A binder at this site on bacterial thiamine diphosphokinase had to satisfy two kinds of chemistry: an exposed strand edge offering backbone hydrogen bonds, and a neighbouring hydrophobic patch bordered by charged and polar side chains. All structures and outcomes described here came from computational prediction, and real binding may differ.

The target sequence was: MKTLILANGDLTVSRELLHLAENADYLIAADGGARHCLQLGRQPDALVGDMDSISRELLQKYEAAGAILLRFPARKNATDLELAVDHAITQGATEIVFAGILGGRWDMSLANILLLAHNKYKNVPCTLIGDTCIIHVLHPGKHQFATKVHQRASLLPLTGEVRDVSLTGFEYPLDHFTIAYGSSRGLSNFTVSDTVTVEHATSVLLLIFSEN

The starting design, a 65-residue minibinder, was: MRRLTERELEVLRRAFEVARRFAESRGIDPDEEITIKWGPGGSSGAYVFRNESEFEEYVREVRSQ

The predicted pose of the binder on its target:
């Protein structure tokens, strides 16, 4: 089950995102993310949060269309994203794409990335779509991505030293290389193939595709 | 108002499990803070469960007949 999660942040509607929304098997709107469903032309399958940022009219429309509401009152320092991710997984998500999750406040964007590095999410591929970048959260294993040739790509250790990194399809390949935590070694690579692979043995590694 | 199917009951059971664990991890009483509302199949009405205990009582009633 391919799941799309729409969060509170601003969202640039692209043809690629419209296609993802049309083809998602399950769509979750986290609180203010519900507003994005109109722009994407897709009704949510689930609404999560306190619902204080969605109009009563729109809420009733989605309920009448069969959306499940998971209402949880707002609290200080509470976020709806973890609840949305856990709901997706227990409903059978095999991969999750996020939109409206990056940008604006850096503390929120960073917190969202750190959440997805939690070991409980190690078996569900997570992809975060921002305005000018795409972030893949890579738990240990082998990963393959379709990409454009000559796209800027960076690899960042998130949770510690990343051992046995092997890259194919990049300008600067690696073969069982250890990237130290805090190292700039993985920054500013480029794709040279329309298919790339990343494999690593330990810790969480971010793969960030950026606009040139 | 139609009876929920076993598949729909399982969807709700999983939703309450996730919501309860989330509330507990935040030090929030799950019996006070979680409401799940769902009308599967659209506009024919929705069930409202104000807490997990109400849901479990509904499940017991449905399964006892």
């Amino acid at each position: 089950m391919k799941t799309l999660i729409l969060a509170n942040g601003d969202l640039t509607v692209s043809r690629e995102l419209l296609h993802l929304a049309e083809n998602a098997d399950y769509l979750i709107a986290a609180d203010g993310g519900a507003r994005h469903c109109l722009q994407l032309g897709r009704q949510p399958d689930a609404l999560v949060g306190d619902m204080d940022s969605i109009s009563r009219e729109l809420l009733q429309k989605y309920e009448a269309a069969g959306a499940i509401l998971l209402r949880f009152p707002a609290r200080k320092n509470a976020t709806d994203l973890e609840l949305a991710v856990d709901h997706a997984i227990t409903q059978g998500a095999t991969e999750i794409v996020f939109a409206g999750i990056l940008g604006g406040r850096w503390d929120m964007s960073l917190a969202n990335i750190l959440l997805l590095a939690h070991n409980k999410y190690k078996n569900v591929p997570c992809t975060l779509i921002g305005d000018t970048c795409i972030i893949h959260v890579l738990h240990p294993g082998k990963h393959q991505f379709a990409t454009k040739v000559h796209q800027r790509a960076s690899l960042l250790p998130l949770t510690g030293e990343v051992r046995d990194v092997s890259l194919t399809g990049f300008e600067y390949p690696l073969d069982h290389f250890t990237i130290a935590y805090g190292s700039s070694r993985g920054l500013s690579n480029f794709t040279v193939s329309d298919t790339v692979t990343v494999e690593h043995a330990t810790s969480v590694l971010l793969l960030i595709f950026s606009e040139n | 108002m139609r009876r929920l199917t076993e598949r729909e009951l399982e969807v709700l059971r999983r939703a309450f499990e996730v919501a309860r664990r989330f509330a507990e991890s935040r030090g929030i009483d799950p019996d006070e803070e979680i409401t799940i509302k769902w009308g599967p199949g659209g506009s024919s009405g929705a069930y409202v469960f104000r807490n997990e205990s109400e849901f479990e009582e509904y499940v017991r009633e449905v399964r006892s007949q």

The binder's first helix lay across target Leu70, Phe72 and the helix spanning Thr79 to Gln91. A loop passed target Pro73 and Arg75, and the binder's first strand paired with target Leu69 and Arg71. Each round modified the parent, meaning the best design up to that point.

Round 1 tested K37P. Binder Lys37, in the first strand, had packed against target Glu63 and Leu69, forming a salt bridge to the former and a backbone hydrogen bond with the latter. The substitution was predicted to weaken binding severely, and no reliable complex emerged. Proline lacks both the charge and the amide hydrogen, so it probably undermined the salt bridge and strand pairing together.

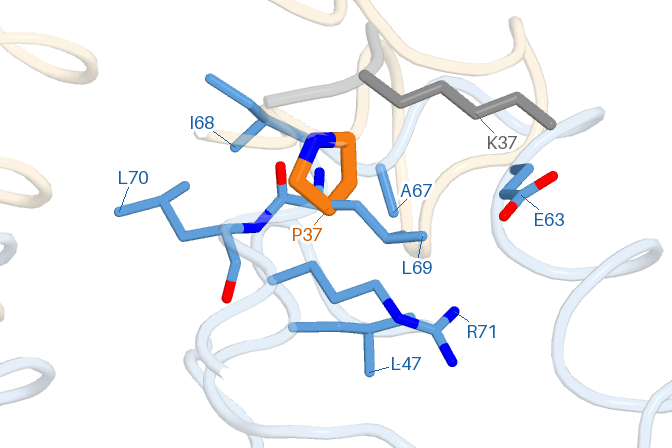
K37P laid onto the parent's pose near target Glu63 and Leu69, with the old side chain gray, the new one orange and target residues blue. Here and below, any dashes link polar atoms that lie close in one sampled model; the text follows the consensus of the predictions, so the two can differ.

Round 2 combined I28F+I36V. In the binder's loop, Ile28 had rested against target Phe72 and Arg75, while Ile36 in the strand met target Ile68 and Leu70. The pair was predicted to diminish binding. Phe28 kept only Arg75, Val36 kept only Ile68, and binder Ala23 lost Phe72. Thinner hydrophobic packing was a likely cause, though either substitution could have been responsible.

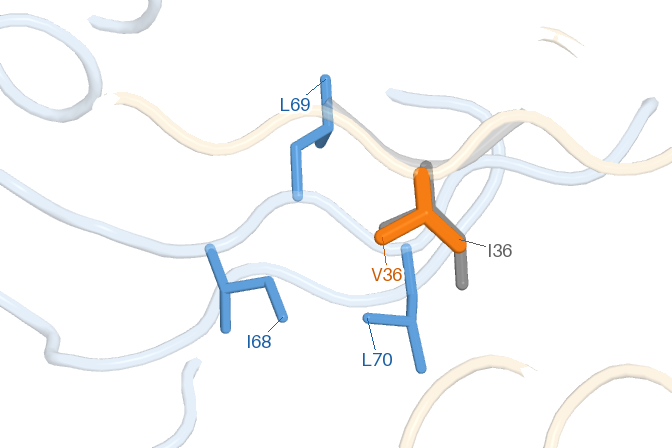
I36V beside target Ile68, Leu69 and Leu70.

In round 3, R21F replaced a residue of the binder's helix that had only grazed target Thr90. Predicted binding weakened sharply, and the binder could not be placed with confidence. So marginal a contact did not explain this result.

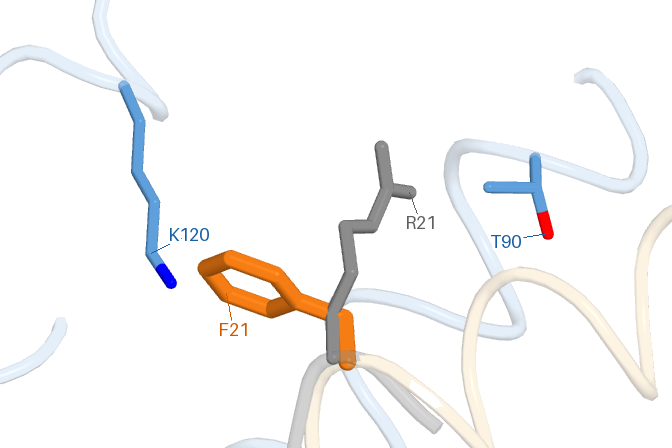
R21F near target Thr90 and Lys120.

Round 4 introduced R14M in the same helix, where Arg14 had leaned on target Thr90 and hydrogen-bonded to its backbone. This was predicted to diminish binding. Met14 preserved the packing, but its side chain could not donate the hydrogen bond. Binder Val11 also lost its backbone bond to target Gln91, and these polar losses apparently outweighed a new contact between binder Ala19 and target Phe72.

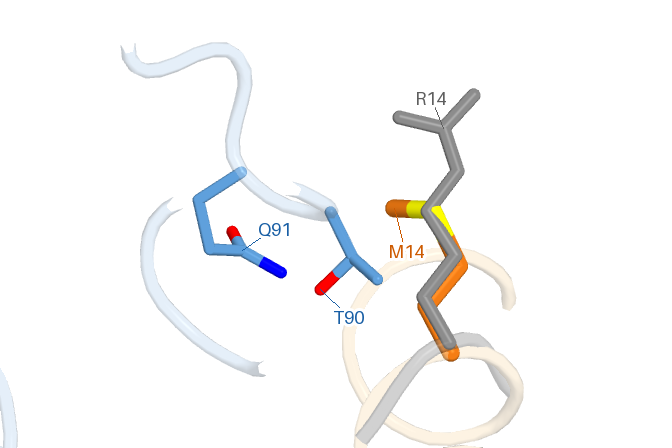
R14M beside target Thr90 and Gln91.

Round 5 returned to binder Arg21, at the fringe of target Thr90, with R21Y. The substitution was predicted to weaken binding greatly, leaving no dependable pose. Both aromatic replacements had now fared alike, suggesting that arginine's charge or flexibility mattered in a way the contacts did not reveal.

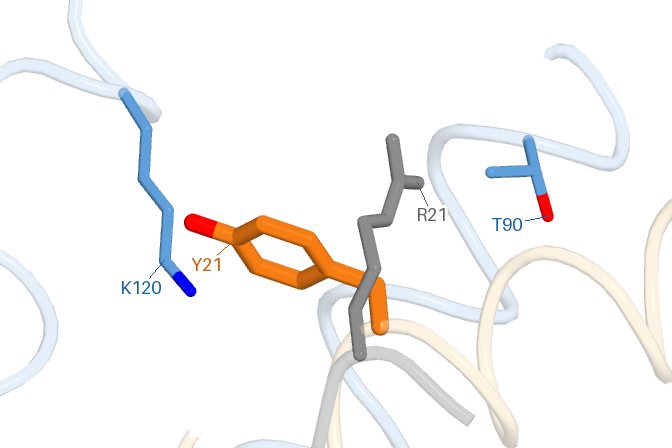
R21Y near target Thr90 and Lys120.

Round 6 paired L12I+I34Q. Binder Leu12, in the helix, had scarcely reached target Ile68, whereas Ile34 in the loop packed against target Phe72. Together they were predicted to diminish binding substantially. Ile12 remained peripheral, Gln34 only brushed target Arg71 and Phe72, and binder Ala23 and Ile28 both lost Phe72. New backbone bonds from binder Gly39 and Gly42 to target Gly66 and Ala64, respectively, did not compensate. Uncovering the aromatic ring may have been costly, although neither substitution was tested alone.

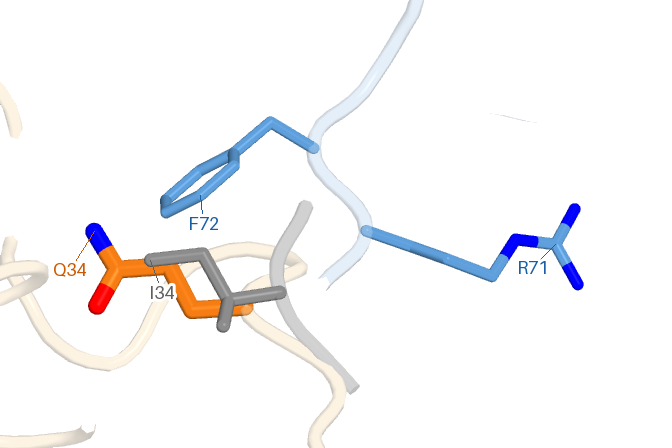
I34Q beside target Arg71 and Phe72.

In round 7, I28T+G42W altered binder Ile28, which had contacted target Phe72 and Arg75, and Gly42, a loop residue just within reach of target Ala64. Binding was predicted to weaken drastically, with no credible pose. Threonine offers less nonpolar surface, and tryptophan could have crowded the loop, but their effects could not be separated.

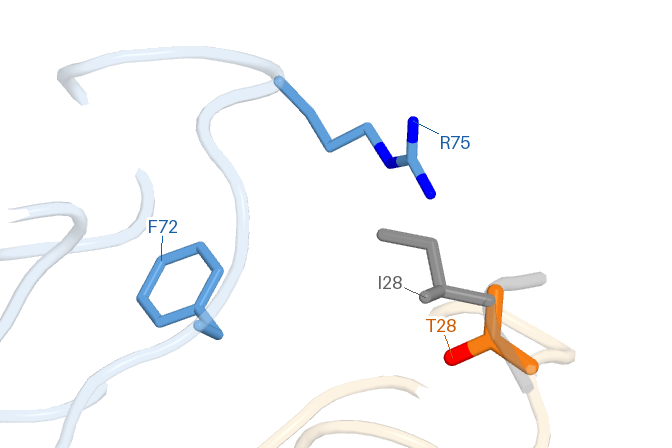
I28T near target Phe72 and Arg75.

Round 8 examined V11S+G42S. Binder Val11 had hydrogen-bonded to target Gln91 through its backbone, and Gly42 had lightly touched target Ala64. The combination was predicted to diminish binding markedly. Ser11 added a side-chain bond to Gln91, Ser42 remained marginal, and binder Gly39 and Gly41 gained backbone bonds to target Gly66 and Ala64, respectively. However, binder Ile36 lost target Ile68. Exposed hydrogen bonds compete with water and may have been poor compensation for hydrophobic packing.

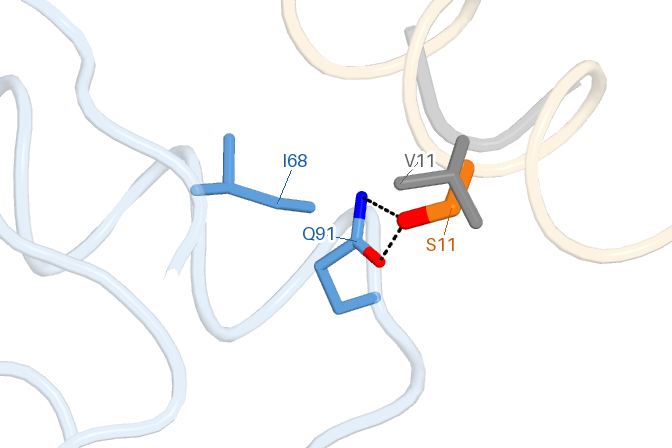
V11S near target Ile68 and Gln91.

Round 9 isolated I36V, shortening the binder side chain that lay against target Ile68 and Leu70. It was predicted to weaken binding. Val36 still reached both residues, but binder Arg14 lost its bond to the backbone of target Thr90. The smaller side chain may have let the binder settle differently, which could also have contributed in round 2.

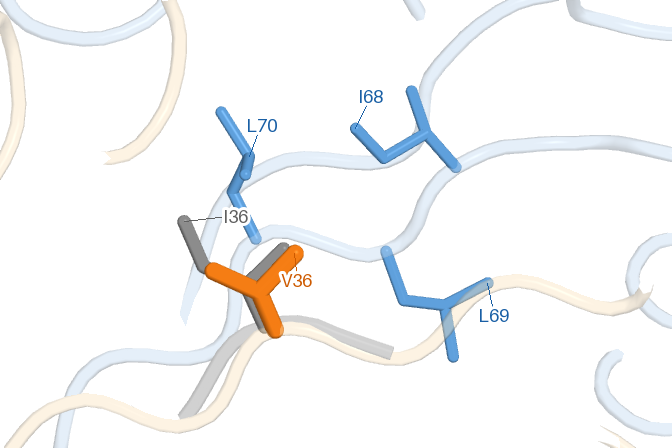
I36V alongside target Ile68, Leu69 and Leu70.

Round 10 applied A23V where the binder's helix met target Phe72. Predicted binding diminished steeply, and no trustworthy complex was obtained. The branched side chain perhaps fitted poorly among this parent's neighbouring residues, though the contacts could not establish that.

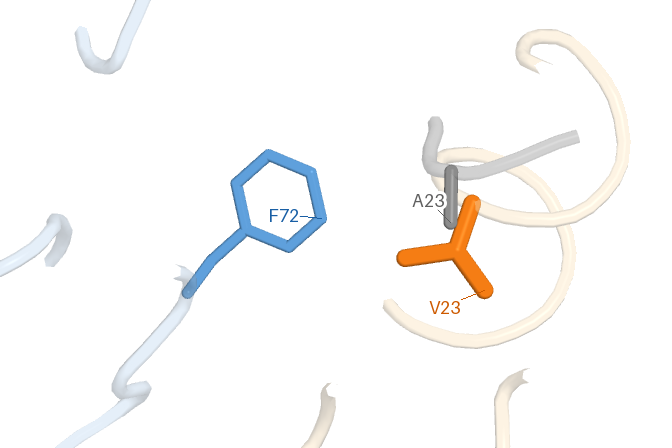
A23V beside target Phe72.

Round 11 made V11H+I36W, replacing binder Val11, whose backbone bonded to target Gln91, and Ile36, which covered target Ile68 and Leu70. The pair was predicted to weaken binding severely, and the pose became uncertain. Either ring might have been too bulky for its site.

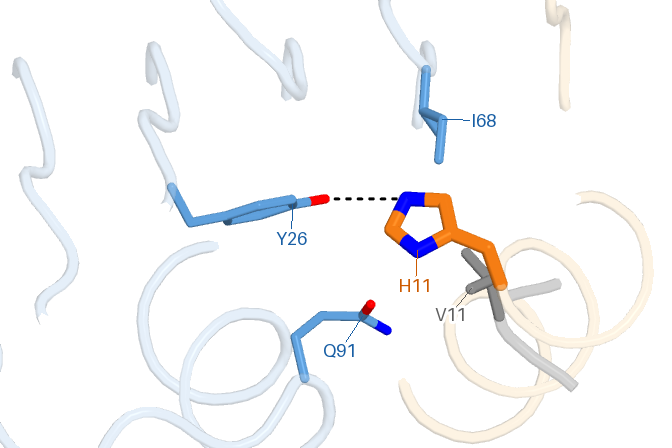
V11H near target Tyr26, Ile68 and Gln91.

In round 12, R14N+F22Y changed binder Arg14, the hydrogen-bond donor to target Thr90, and Phe22, which nestled among target Phe72, Glu82 and Leu83. The prediction was that binding probably diminished. The shorter Asn14 only skimmed target Thr90 and Gln91, while Tyr22 exchanged Glu82 for target Ala78. Binder Val11 lost its bond to Gln91, and binder Ile28 lost Phe72. The polar losses echoed R14M, but tyrosine's share was unresolved.

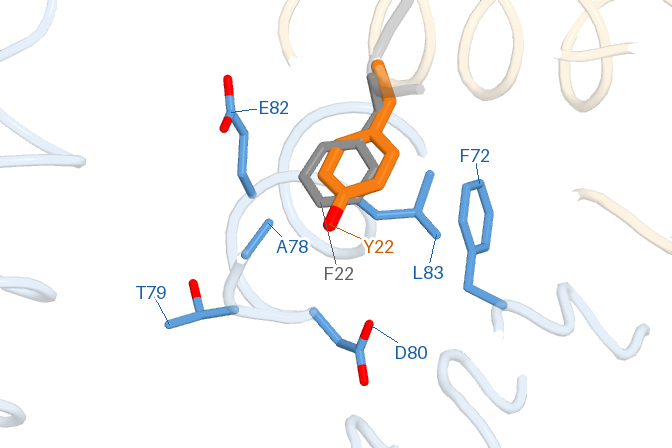
F22Y among target Phe72, Ala78, Glu82 and Leu83.

Round 13 tested A19L in the binder's helix, where alanine had hardly reached target Phe72 and Leu83. The substitution was predicted to boost binding, and this design became the parent. Leu19 packed against target Leu70, Phe72 and Leu83, apparently filling a hydrophobic gap that a methyl group had left open.

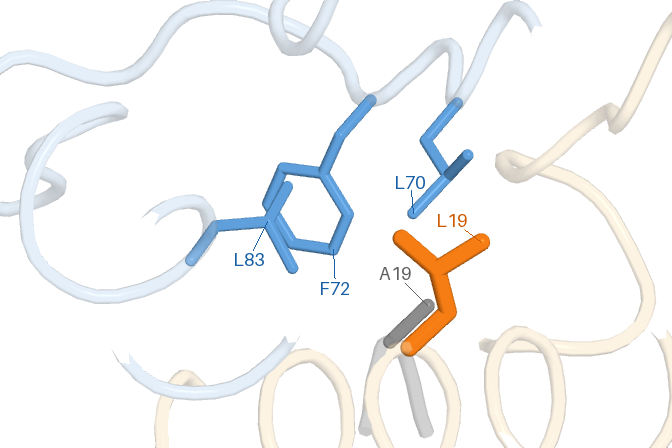
A19L among target Leu70, Phe72 and Leu83.

Round 14 added A23V+R26Q to that parent's helix. Binder Ala23 had touched target Phe72, and Arg26 had formed a salt bridge with target Glu82. The pair was predicted to strengthen binding and was carried forward. Val23 retained Phe72, while Gln26 gave up the bridge and only grazed target Arg75. Binder Ile28 moved from Phe72 to target Pro73, and binder Ile34 also left Phe72. Given round 10, valine's acceptance seemed to depend on Leu19, Gln26 or both, so neither new substitution could be credited alone.

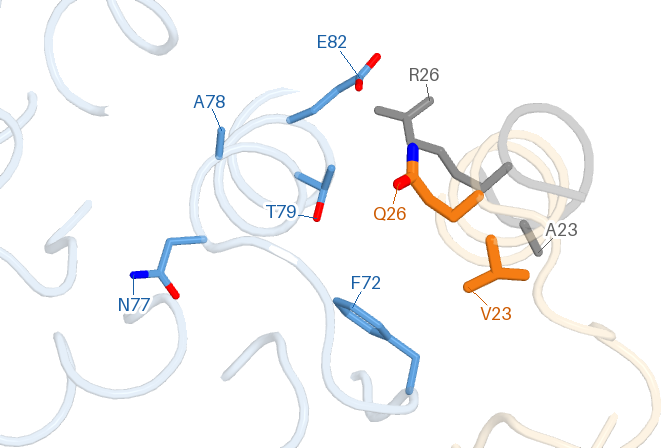
R26Q and A23V near target Phe72, Thr79 and Glu82.

Round 15 tried L19M+F22Y. Binder Leu19 had contacted target Leu70, Phe72 and Leu83, and Phe22 now met target Phe72, Thr79, Glu82 and Leu83. Binding was predicted to diminish greatly. Yet Met19 added target Arg71 to its contacts, and Tyr22 replaced packing against Thr79 with a hydrogen bond to its backbone. The contacts did not explain the decline, though methionine's flexibility or the cost of burying a hydroxyl may have contributed.

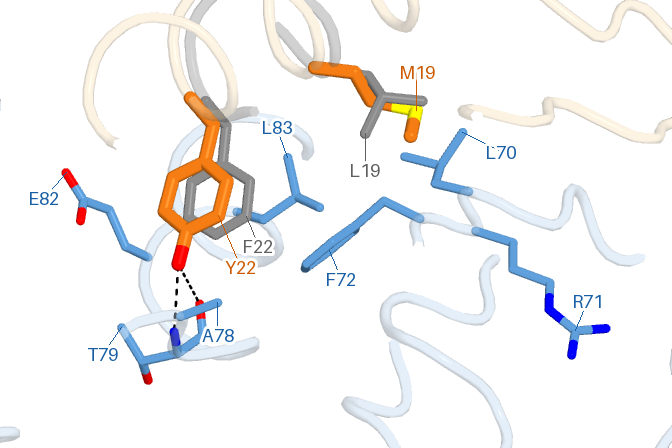
F22Y and L19M beside target Leu70, Phe72, Thr79 and Leu83.

Round 16 introduced I28L in the binder's loop, where isoleucine had packed against target Pro73 and Arg75. It was predicted to weaken binding. Leu28 lost Pro73 and made only glancing contact with Arg75, suggesting that side-chain shape mattered here as well as hydrophobicity.

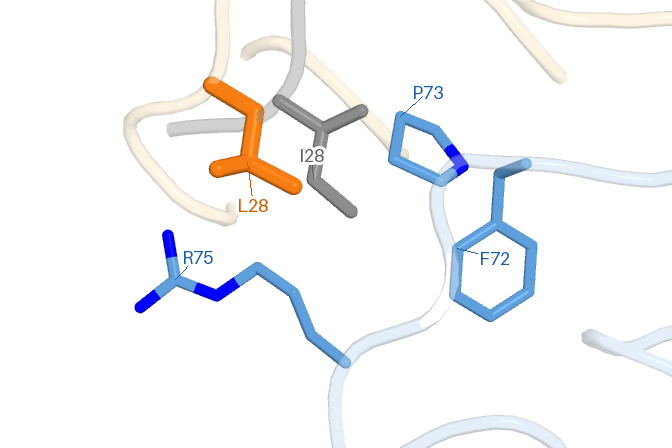
I28L near target Phe72, Pro73 and Arg75.

The best design came from round 14 and carried A19L+A23V+R26Q. It had a confidently modelled interface and was predicted to bind far more strongly than the starting design.

Its sequence was: MRRLTERELEVLRRAFEVLRRFVESQGIDPDEEITIKWGPGGSSGAYVFRNESEFEEYVREVRSQ

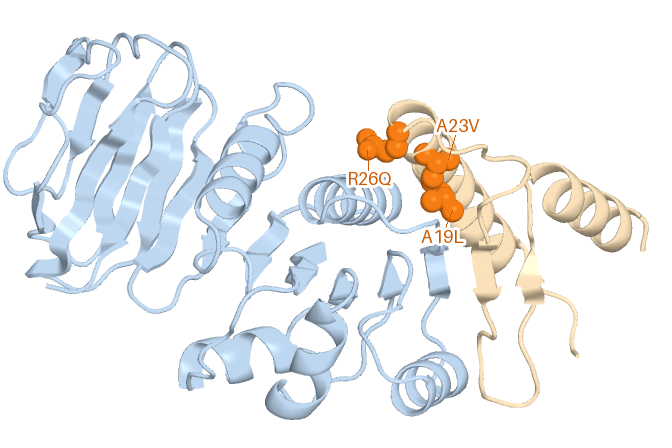
The final complex, with the target pale blue, the binder pale orange and the side chains that differ from the start as orange spheres.

Overall, the predictions favored close hydrophobic coverage of target Leu70, Phe72 and Leu83, supplied by binder Leu19 and Phe22, with Val23 accepted alongside Leu19 and Gln26. Isoleucine suited binder position 28 against target Pro73 and Arg75, and position 36 against target Ile68 and Leu70. The preferred polar anchors were binder Arg14, reaching the backbone of target Thr90, and Lys37, bridging to target Glu63 within an intact paired strand. The salt bridge to target Glu82 appeared dispensable in the final combination. The predictions disfavored proline at binder position 37, aromatic replacements for Arg21, shortening Ile36 and both combinations containing Tyr22, and extra hydrogen bonds gave no assurance of stronger modelled binding.